Engineer: The binder covers a patch of a bacterial DUF5318 domain-containing protein where strands bearing aromatic and aliphatic side chains meet more polar helices and loops. It is a minibinder of 87 residues.

Target: MQRKPSDQPRAPRPTFGRSKRSQLNVIDYTLAKRALLRDAQAGLQSVNELCDAHPELMRAAKYVGEPTRSDCPVCKKDKLVLLAYVYGDRLKQENGRVWSIDTGMRMAAADPDTCCYVVEVCRSCQWNHLREAFTGRQTATG

Starting binder: SELAVEDFQAFLFKFLRGKGLVTAEDLEEALNEFFKRKGYPPLSEKQKKIVDDFFEENGGKIAFSRLLRDPTMERIVASFIKANARQ

This is the structural model for those sequences.
């Protein structure tokens, strides 16, 4: 059974984070993020190990990162941006690469076996963490 | 301070750095490093065998994205967290 009609929300937009109709099998990593940051504040987790964004991710963040209003939870000197890692059997050499949110959503919508992993990144201190993961549209409408 | 499967999944994602296919050895190394960073013991031989058997039943290599969504893997990891975090 499909959740309520997709056109019930006021004006869902076909962009990441603004429309949930095309996202399936959503996993939310917010609690894992909070737990990790609590451990870091308590000295139980090294901050240097958390601010380890890969150079490819940092480059993508600078050029195609999706802006947010959220401050970096570590340095508090910059706003976080979002990017998408996209995996799928049919992606071949593009499998596991990082993309803009819009491109990642388009790739996931094209193939139900494609999975999108949304990461937040601080361009200043290299903090990075998963926000959510989802698969593309494979409607169970019916 | 309580560990959940999602904590390991977030760690695993960064640890494998976009690797497309995962082996039992890859997952075991990731679990050992995760537990080490949290101050818990590494996998026991019995736990390693559980991971080895899971991968053997699934062809020896599992696509990373499918591994993260696999309910059996989630139960295995949750069990290891409960066992190893009781120290």
């Amino acid at each position: 059974m499909q959740r309520k009609p997709s056109d019930q929300p006021r004006a869902p937009r076909p962009t990441f984070g603004r429309s949930k109709r095309s996202q399936l099998n959503v996993i939310d990593y917010t609690l894992a993020k909070r737990a990790l940051l609590r451990d870091a504040q308590a000295g139980l987790q090294s901050v240097n190990e958390l601010c380890d964004a890969h150079p490819e991710l940092m480059r993508a963040a600078k050029y195609v990162g999706e802006p947010t209003r959220s401050d970096c939870p570590v340095c508090k000197k910059d706003k976080l941006v979002l990017l998408a890692y996209v995996y799928g059997d049919r992606l071949k050499q593009e499998n596991g690469r990082v993309w803009s949110i819009d491109t990642g959503m388009r790739m996931a919508a094209a193939d139900p076996d494609t999975c999108c992993y949304v990461v937040e990144v601080c361009r200043s201190c290299q903090w990075n963490h998963l926000r959510e993961a989802f698969t593309g549209r494979q409607t169970a409408t019916g | 301070s309580e560990l959940a499967v999602e904590d390991f999944q977030a760690f695993l994602f960064k640890f494998l750095r976009g690797k497309g296919l995962v082996t039992a050895e890859d997952l075991e190394e990731a679990l050992n490093e995760f537990f080490k960073r949290k101050g818990y013991p590494p996998l026991s031989e019995k736990q390693k065998k559980i991971v080895d058997d899971f991968f053997e039943e699934n062809g020896g290599k599992i696509a990373f994205s499918r591994l993260l969504r696999d309910p059996t893997m989630e139960r295995i990891v949750a069990s290891f967290i409960k066992a190893n975090a009781r120290q």

Analyst: All the structures and binding outcomes here are computed, and none has been checked by experiment. At the start, binder Phe13 in helix 1 lies against target Tyr85, Tyr87, Tyr117, Val119 and Leu130. Binder Lys14, Lys38 and Arg66 form salt bridges with target Asp52, Asp39 and Asp89, respectively.

Engineer: What do Arg37→Tyr and Phe64→Tyr do to the binder?

Analyst: Predicted binding is greatly reduced. In helix 2, position 37 trades contact with target Glu49 for a hydrogen bond to Gln45. In helix 4, Tyr64 keeps target Tyr87 and adds Tyr117. Losing a positive charge beside an acid may matter, but the swaps can't be separated.

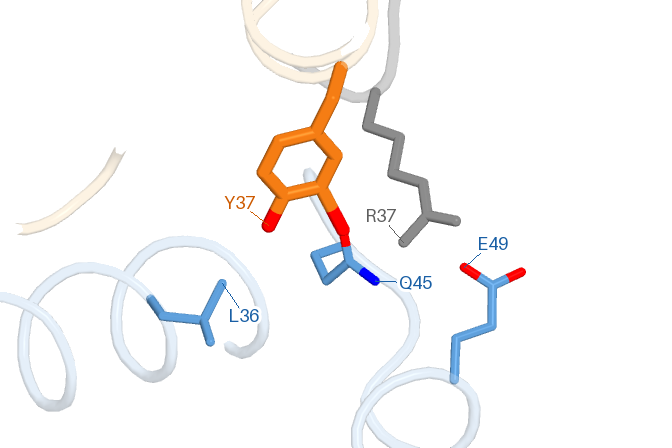
Arg37→Tyr near target Leu36, Gln45 and Glu49, with the old side chain gray, the new one orange and target residues blue. These views use one predicted model apiece and draw its polar contacts as dashes; the discussion ignores those that don't recur across predictions.

Engineer: How about Ala10→Arg with Phe13→Met, both in helix 1?

Analyst: They are expected to hurt badly, and the binder can't be placed reliably. Ala10 sits close to target Tyr29, His129 and Leu130, where arginine may not fit, while methionine removes Phe13's ring from the hydrophobic patch.

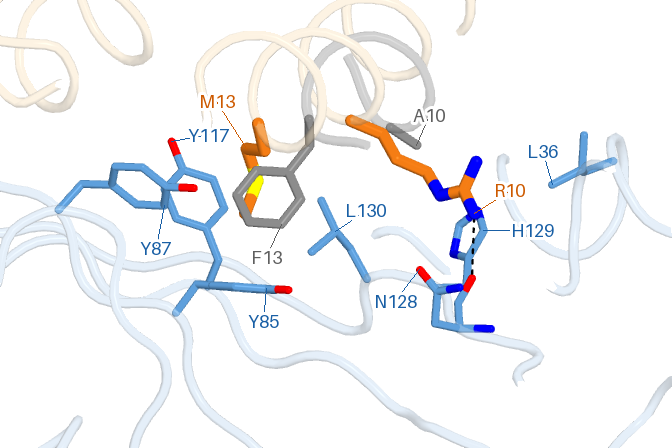
Ala10→Arg and Phe13→Met near target Tyr85, Tyr87, Tyr117, His129 and Leu130.

Engineer: And Phe13→Met paired with Arg66→Ile?

Analyst: This candidate is predicted to destabilize the complex severely, again leaving the binder's placement uncertain. Isoleucine can't replace the salt bridge from helix 4 to target Asp89. Met13 is common to both candidates, which casts suspicion on it without isolating it.

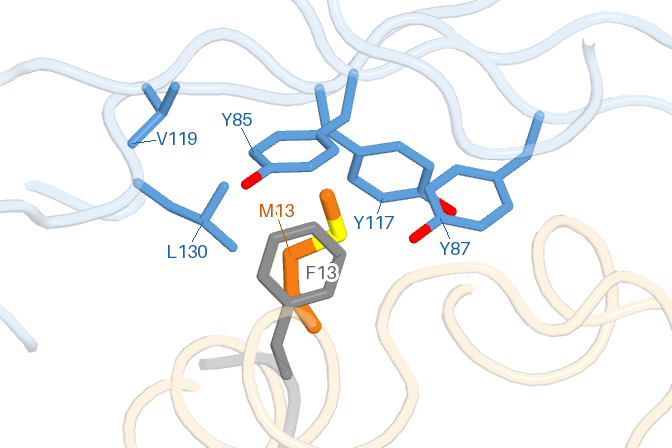
Phe13→Met among target Tyr85, Tyr87, Tyr117, Val119 and Leu130.

Engineer: What happens with Gln9→Glu and Glu74→Tyr?

Analyst: Predicted binding is improved, and both carry forward in the best design so far. Glu9 in helix 1 lies against target Tyr29 and hydrogen-bonds to it, as glutamine does. Position 74 in helix 5 has no lasting target contact either way. Target Tyr117 gains binder Phe64 and loses Leu68. A carboxylate may accept the hydrogen bond better, but neither swap can take the credit.

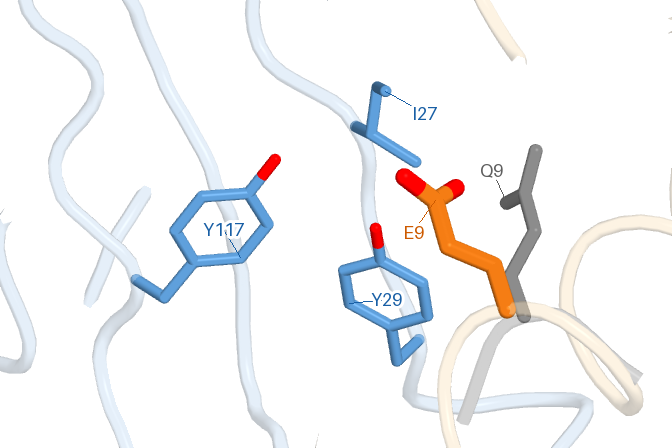
Gln9→Glu beside target Ile27, Tyr29 and Tyr117.

Engineer: What does Glu6→Gln do on top of that?

Analyst: It is expected to help, and joins the best design so far. This helix 1 residue stays against target Tyr29 and lets go of Ile27, while binder Lys38 gains a hydrogen bond to target Gln45. Removing a negative charge near target Asp28 may ease repulsion.

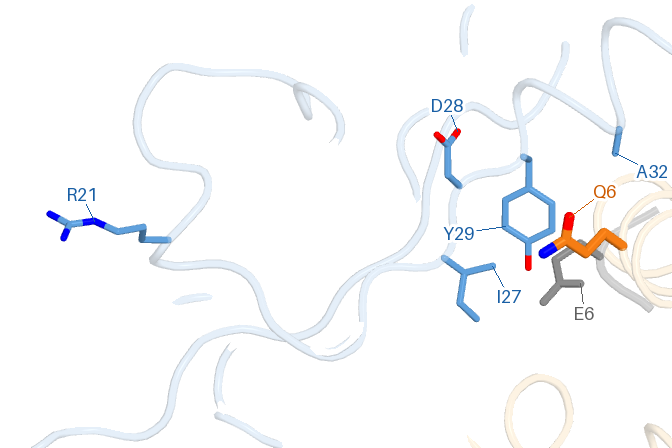
Glu6→Gln near target Ile27, Asp28, Tyr29 and Ala32.

Engineer: How do Phe13→Tyr and Arg37→Lys fare?

Analyst: Predicted binding falls sharply. Tyr13 gains a hydrogen bond to target Asn128 but loses Tyr117. Arg37 bridges to target Asp52 and hydrogen-bonds to the Glu49 backbone, whereas lysine only forms a salt bridge with Glu49. Binder Lys38 also loses Gln45. Either a hydroxyl in a hydrophobic patch or the loss of arginine's branched tip could be responsible.

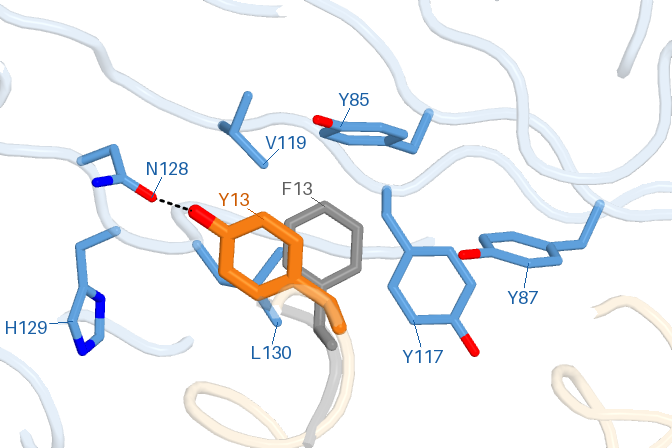
Phe13→Tyr among target Tyr85, Tyr117, Val119, Asn128 and Leu130.

Engineer: What about Arg17→Glu, in the loop after helix 1?

Analyst: The swap is predicted to destabilize the complex. Glutamate still touches target His54 but lacks arginine's hydrogen bond to it, and the link from binder Lys38 to Gln45 disappears. A negative charge probably suits this acidic stretch of the target poorly.

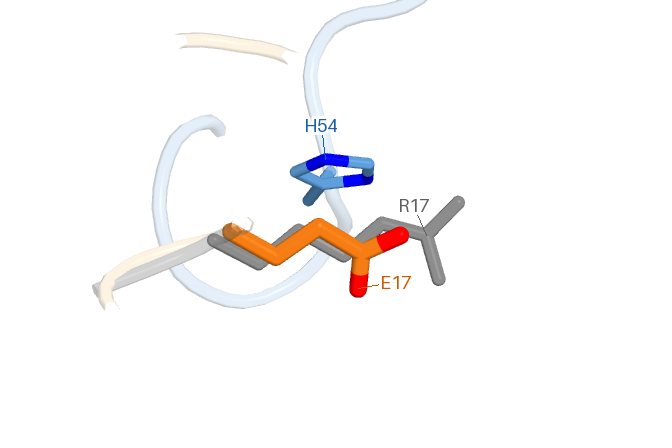
Arg17→Glu beside target His54.

Engineer: And Phe64→Leu?

Analyst: Predicted binding is much reduced. Phenylalanine spans target Tyr87 and Tyr117, but leucine reaches only Tyr87. Binder Phe13 and Ser65 pick up Tyr87, while Lys14, Arg37 and Lys38 lose their contacts with target Asn128, Asp52 and Gln45, respectively. Hydrophobicity alone seems insufficient here.

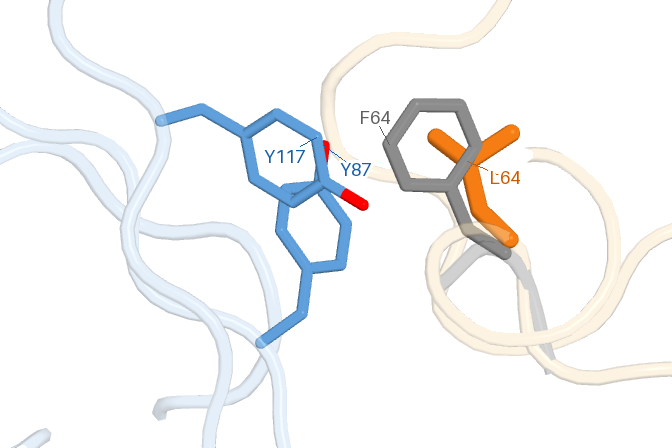
Phe64→Leu beside target Tyr87 and Tyr117.

Engineer: What does Phe64→Met give?

Analyst: It is expected to hurt, though less than leucine. Methionine also holds target Tyr87 and misses Tyr117, and binder Lys14 again loses Asn128. The polar links from Arg37 and Lys38 survive, perhaps because a flexible chain disturbs the fit less.

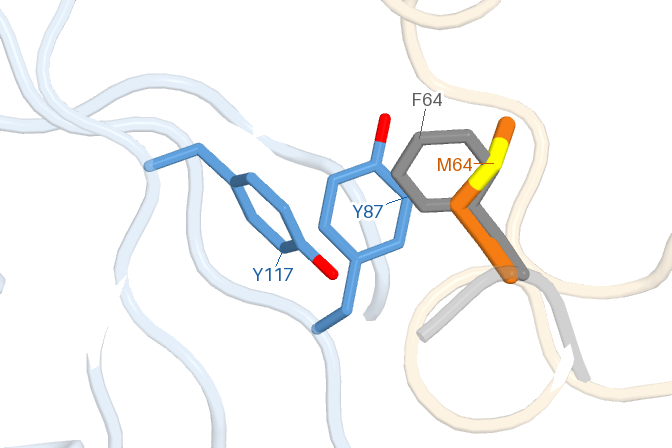
Phe64→Met beside target Tyr87 and Tyr117.

Engineer: Suppose helix 1 takes Gln6→Leu and Lys14→Trp?

Analyst: Predicted binding is reduced. Leu6 adds target Ala32 to its Tyr29 contact. Trp14 spreads over target Leu57, Tyr85, Val119 and Asn128 but gives up the salt bridge to Asp52. Binder Arg17 gains a bridge to target Glu56, while Arg37 loses Glu49 and Asp52. The extra hydrophobic contact apparently doesn't repay the lost polar links.

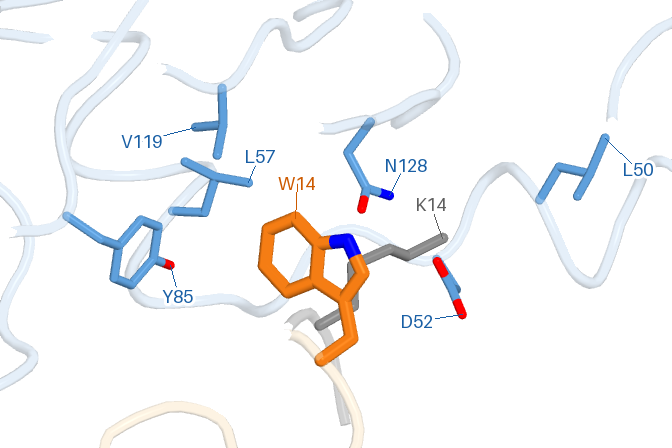
Lys14→Trp among target Asp52, Leu57, Tyr85, Val119 and Asn128.

Engineer: How about Lys14→Arg with Phe64→Arg?

Analyst: Together they are predicted to destabilize the complex strongly. Arg14 keeps the charge but only grazes target Asp52 and Asn128, which lysine engages. Arg64 touches target Tyr87 without Tyr117. Binder Phe13 exchanges Val119 for Tyr87, and Arg37 loses Asp52. Both the charged and the aromatic regions are disturbed, so either swap could contribute.

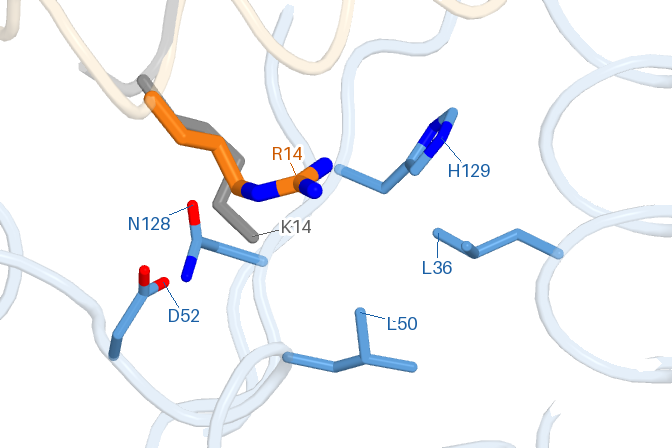
Lys14→Arg near target Leu50, Asp52, Asn128 and His129.

Engineer: What comes of Arg37→Ser and Leu68→Ile?

Analyst: A large drop in predicted binding, with the binder shifting on the target. Serine is uncharged and probably too short to replace arginine's links to target Glu49 and Asp52; it only brushes Gln45. In helix 4, Ile68 has just a glancing contact with target Tyr117, where leucine rests.

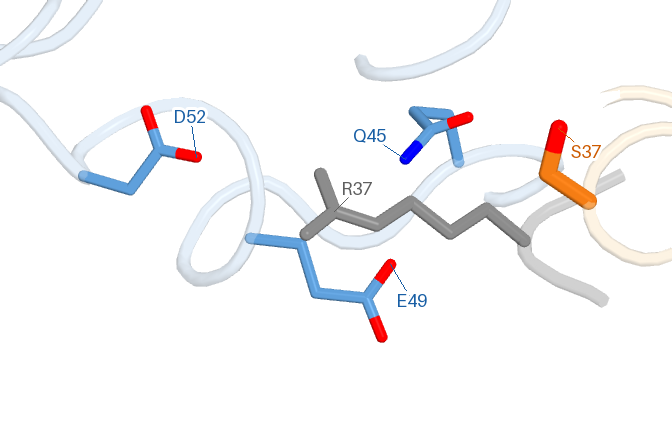
Arg37→Ser near target Gln45, Glu49 and Asp52.

Engineer: And Glu9→Ile with Gly18→Gln?

Analyst: That candidate is expected to hurt considerably. Isoleucine touches target Tyr29 but can't hydrogen-bond to it. In the loop, Gly18 skims target Tyr85 and Tyr87, whereas glutamine lies against His54, and binder Arg17 moves from His54 to Tyr85. The lost hydrogen bond and the rearranged loop are both plausible causes.

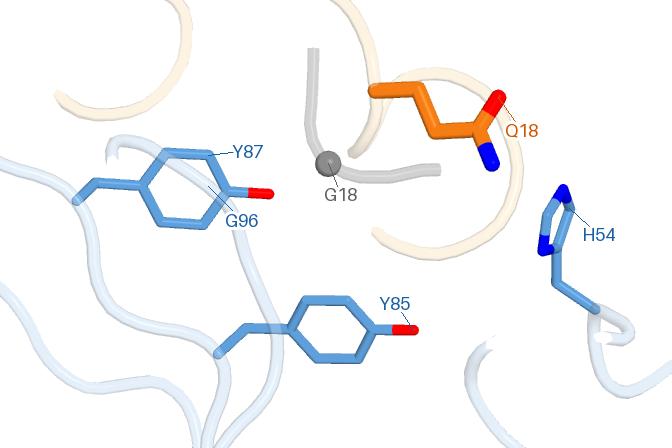
Gly18→Gln near target His54, Tyr85, Tyr87 and Gly96.

Engineer: What about Phe64→Lys and Leu68→Ile?

Analyst: Predicted binding is far weaker. Lys64 touches target Tyr87 and hydrogen-bonds to it, but loses Tyr117. Ile68 keeps leucine's contact with Tyr117, so suspicion falls mainly on the missing ring at 64.

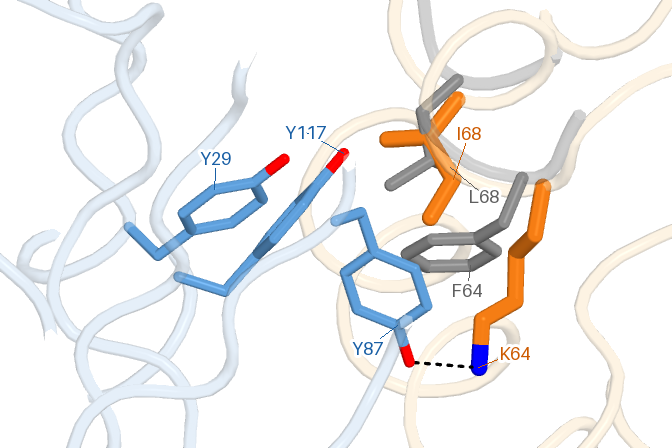
Phe64→Lys and Leu68→Ile near target Tyr29, Tyr87 and Tyr117.

Engineer: How do Gly20→Pro and Lys46→Arg turn out?

Analyst: They are predicted to stabilize the complex, and both enter the best design so far. Gly20 only skims target Tyr87 and Asn95, while proline settles against both and may stiffen its loop. Position 46 in helix 3 stays clear of steady target contact, and binder Gln6 loses Tyr29. Proline is the likelier contributor, though it isn't tested alone.

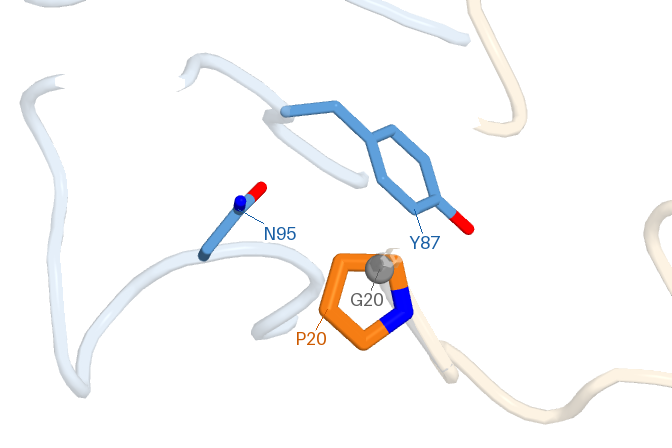
Gly20→Pro beside target Tyr87 and Asn95.

Engineer: What does Phe64→Arg do by itself?

Analyst: It greatly reduces predicted binding. Arginine keeps target Tyr87 and loses Tyr117, with no other contact changing. This isolates position 64, and suggests that a flat but charged group can't stand in for the phenyl ring.

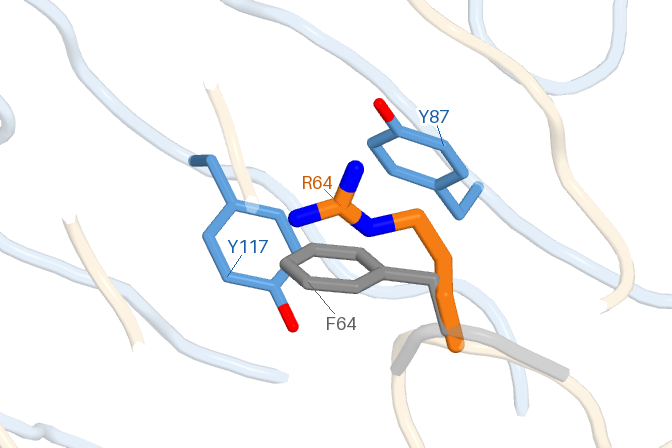
Phe64→Arg beside target Tyr87 and Tyr117.

Engineer: And Asp7→Ala, in helix 1?

Analyst: Predicted binding is essentially unchanged, so Asp7 stays. Aspartate lightly brushes target Ala32 and Leu36, and alanine just Ala32. Binder Gln6 regains Tyr29 and hydrogen-bonds to the Asp28 backbone, while Lys38 loses Gln45. Those changes may offset each other.

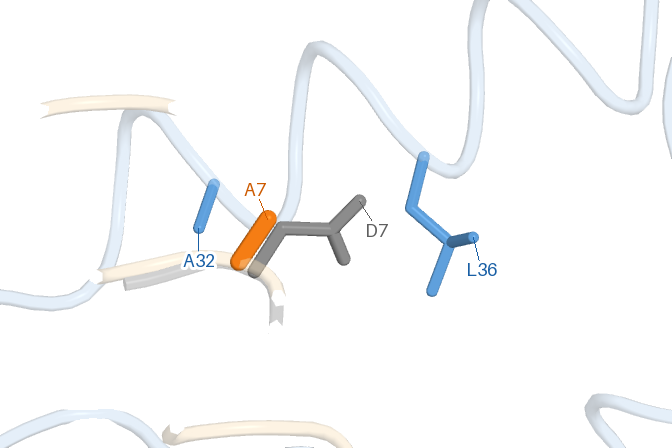
Asp7→Ala near target Ala32 and Leu36.

Engineer: What about Gln6→Gly with Phe64→Ile?

Analyst: The pair is expected to hurt greatly, and the binder sits differently. Glycine, which tends to loosen helices, keeps only glutamine's faint contact with target Tyr29. Ile64 leaves target Tyr87 and Tyr117 for Tyr85. Binder Phe13 loses Tyr117, and Leu3 loses Leu31 and Ala32. This fits the other swaps at 64, though glycine may contribute.

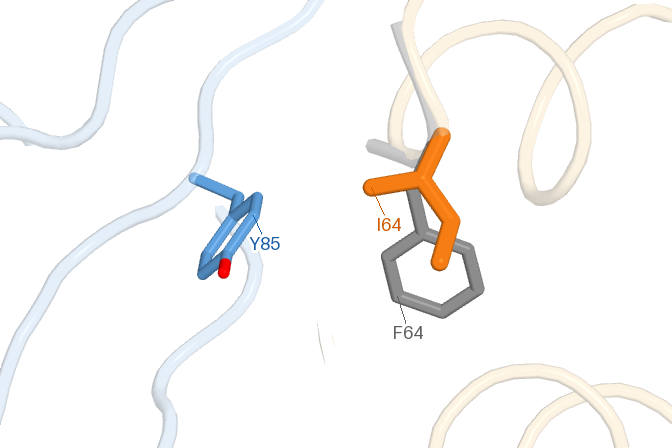
Phe64→Ile near target Tyr85, with the old binder laid onto the new pose.

Engineer: Which design comes out best overall?

Analyst: The one carrying Glu6→Gln, Gln9→Glu, Gly20→Pro, Lys46→Arg and Glu74→Tyr. Its predicted binding is much improved over the start, and its interface is modelled with confidence.

Final binder: SELAVQDFEAFLFKFLRGKPLVTAEDLEEALNEFFKRKGYPPLSERQKKIVDDFFEENGGKIAFSRLLRDPTMYRIVASFIKANARQ

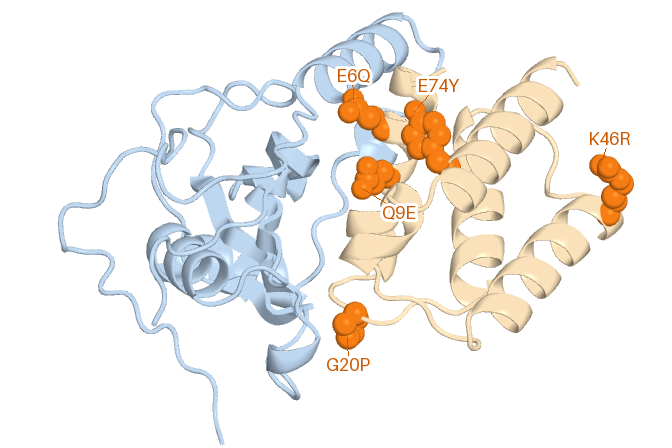
The final complex, with the target pale blue, the binder pale orange and side chains that differ from the start as orange spheres.

Engineer: So what does this target want from a binder?

Analyst: The predictions favor phenylalanine at binder positions 13 and 64, covering the target's strands: Phe13 against Tyr85, Tyr117, Val119 and Leu130, and Phe64 across Tyr87 and Tyr117. Proline at 20 extends that cover to Asn95, and small Ala10 sits against Leu130.

Around this core, they favor positive side chains: Lys14 and Arg37 for target Asp52, with Arg37 also holding Glu49, Arg17 beside His54, and Arg66 for Asp89. Near target Tyr29, they favor a hydrogen-bonding glutamate at 9 and neutral glutamine at 6.

They argue against aliphatic or charged replacements at 64 and an acid at 17. Changes at 13, 14 and 37 also look risky, though each comes only alongside another swap. Extra contacts that cost existing salt bridges or aromatic packing tend to accompany weaker predicted binding.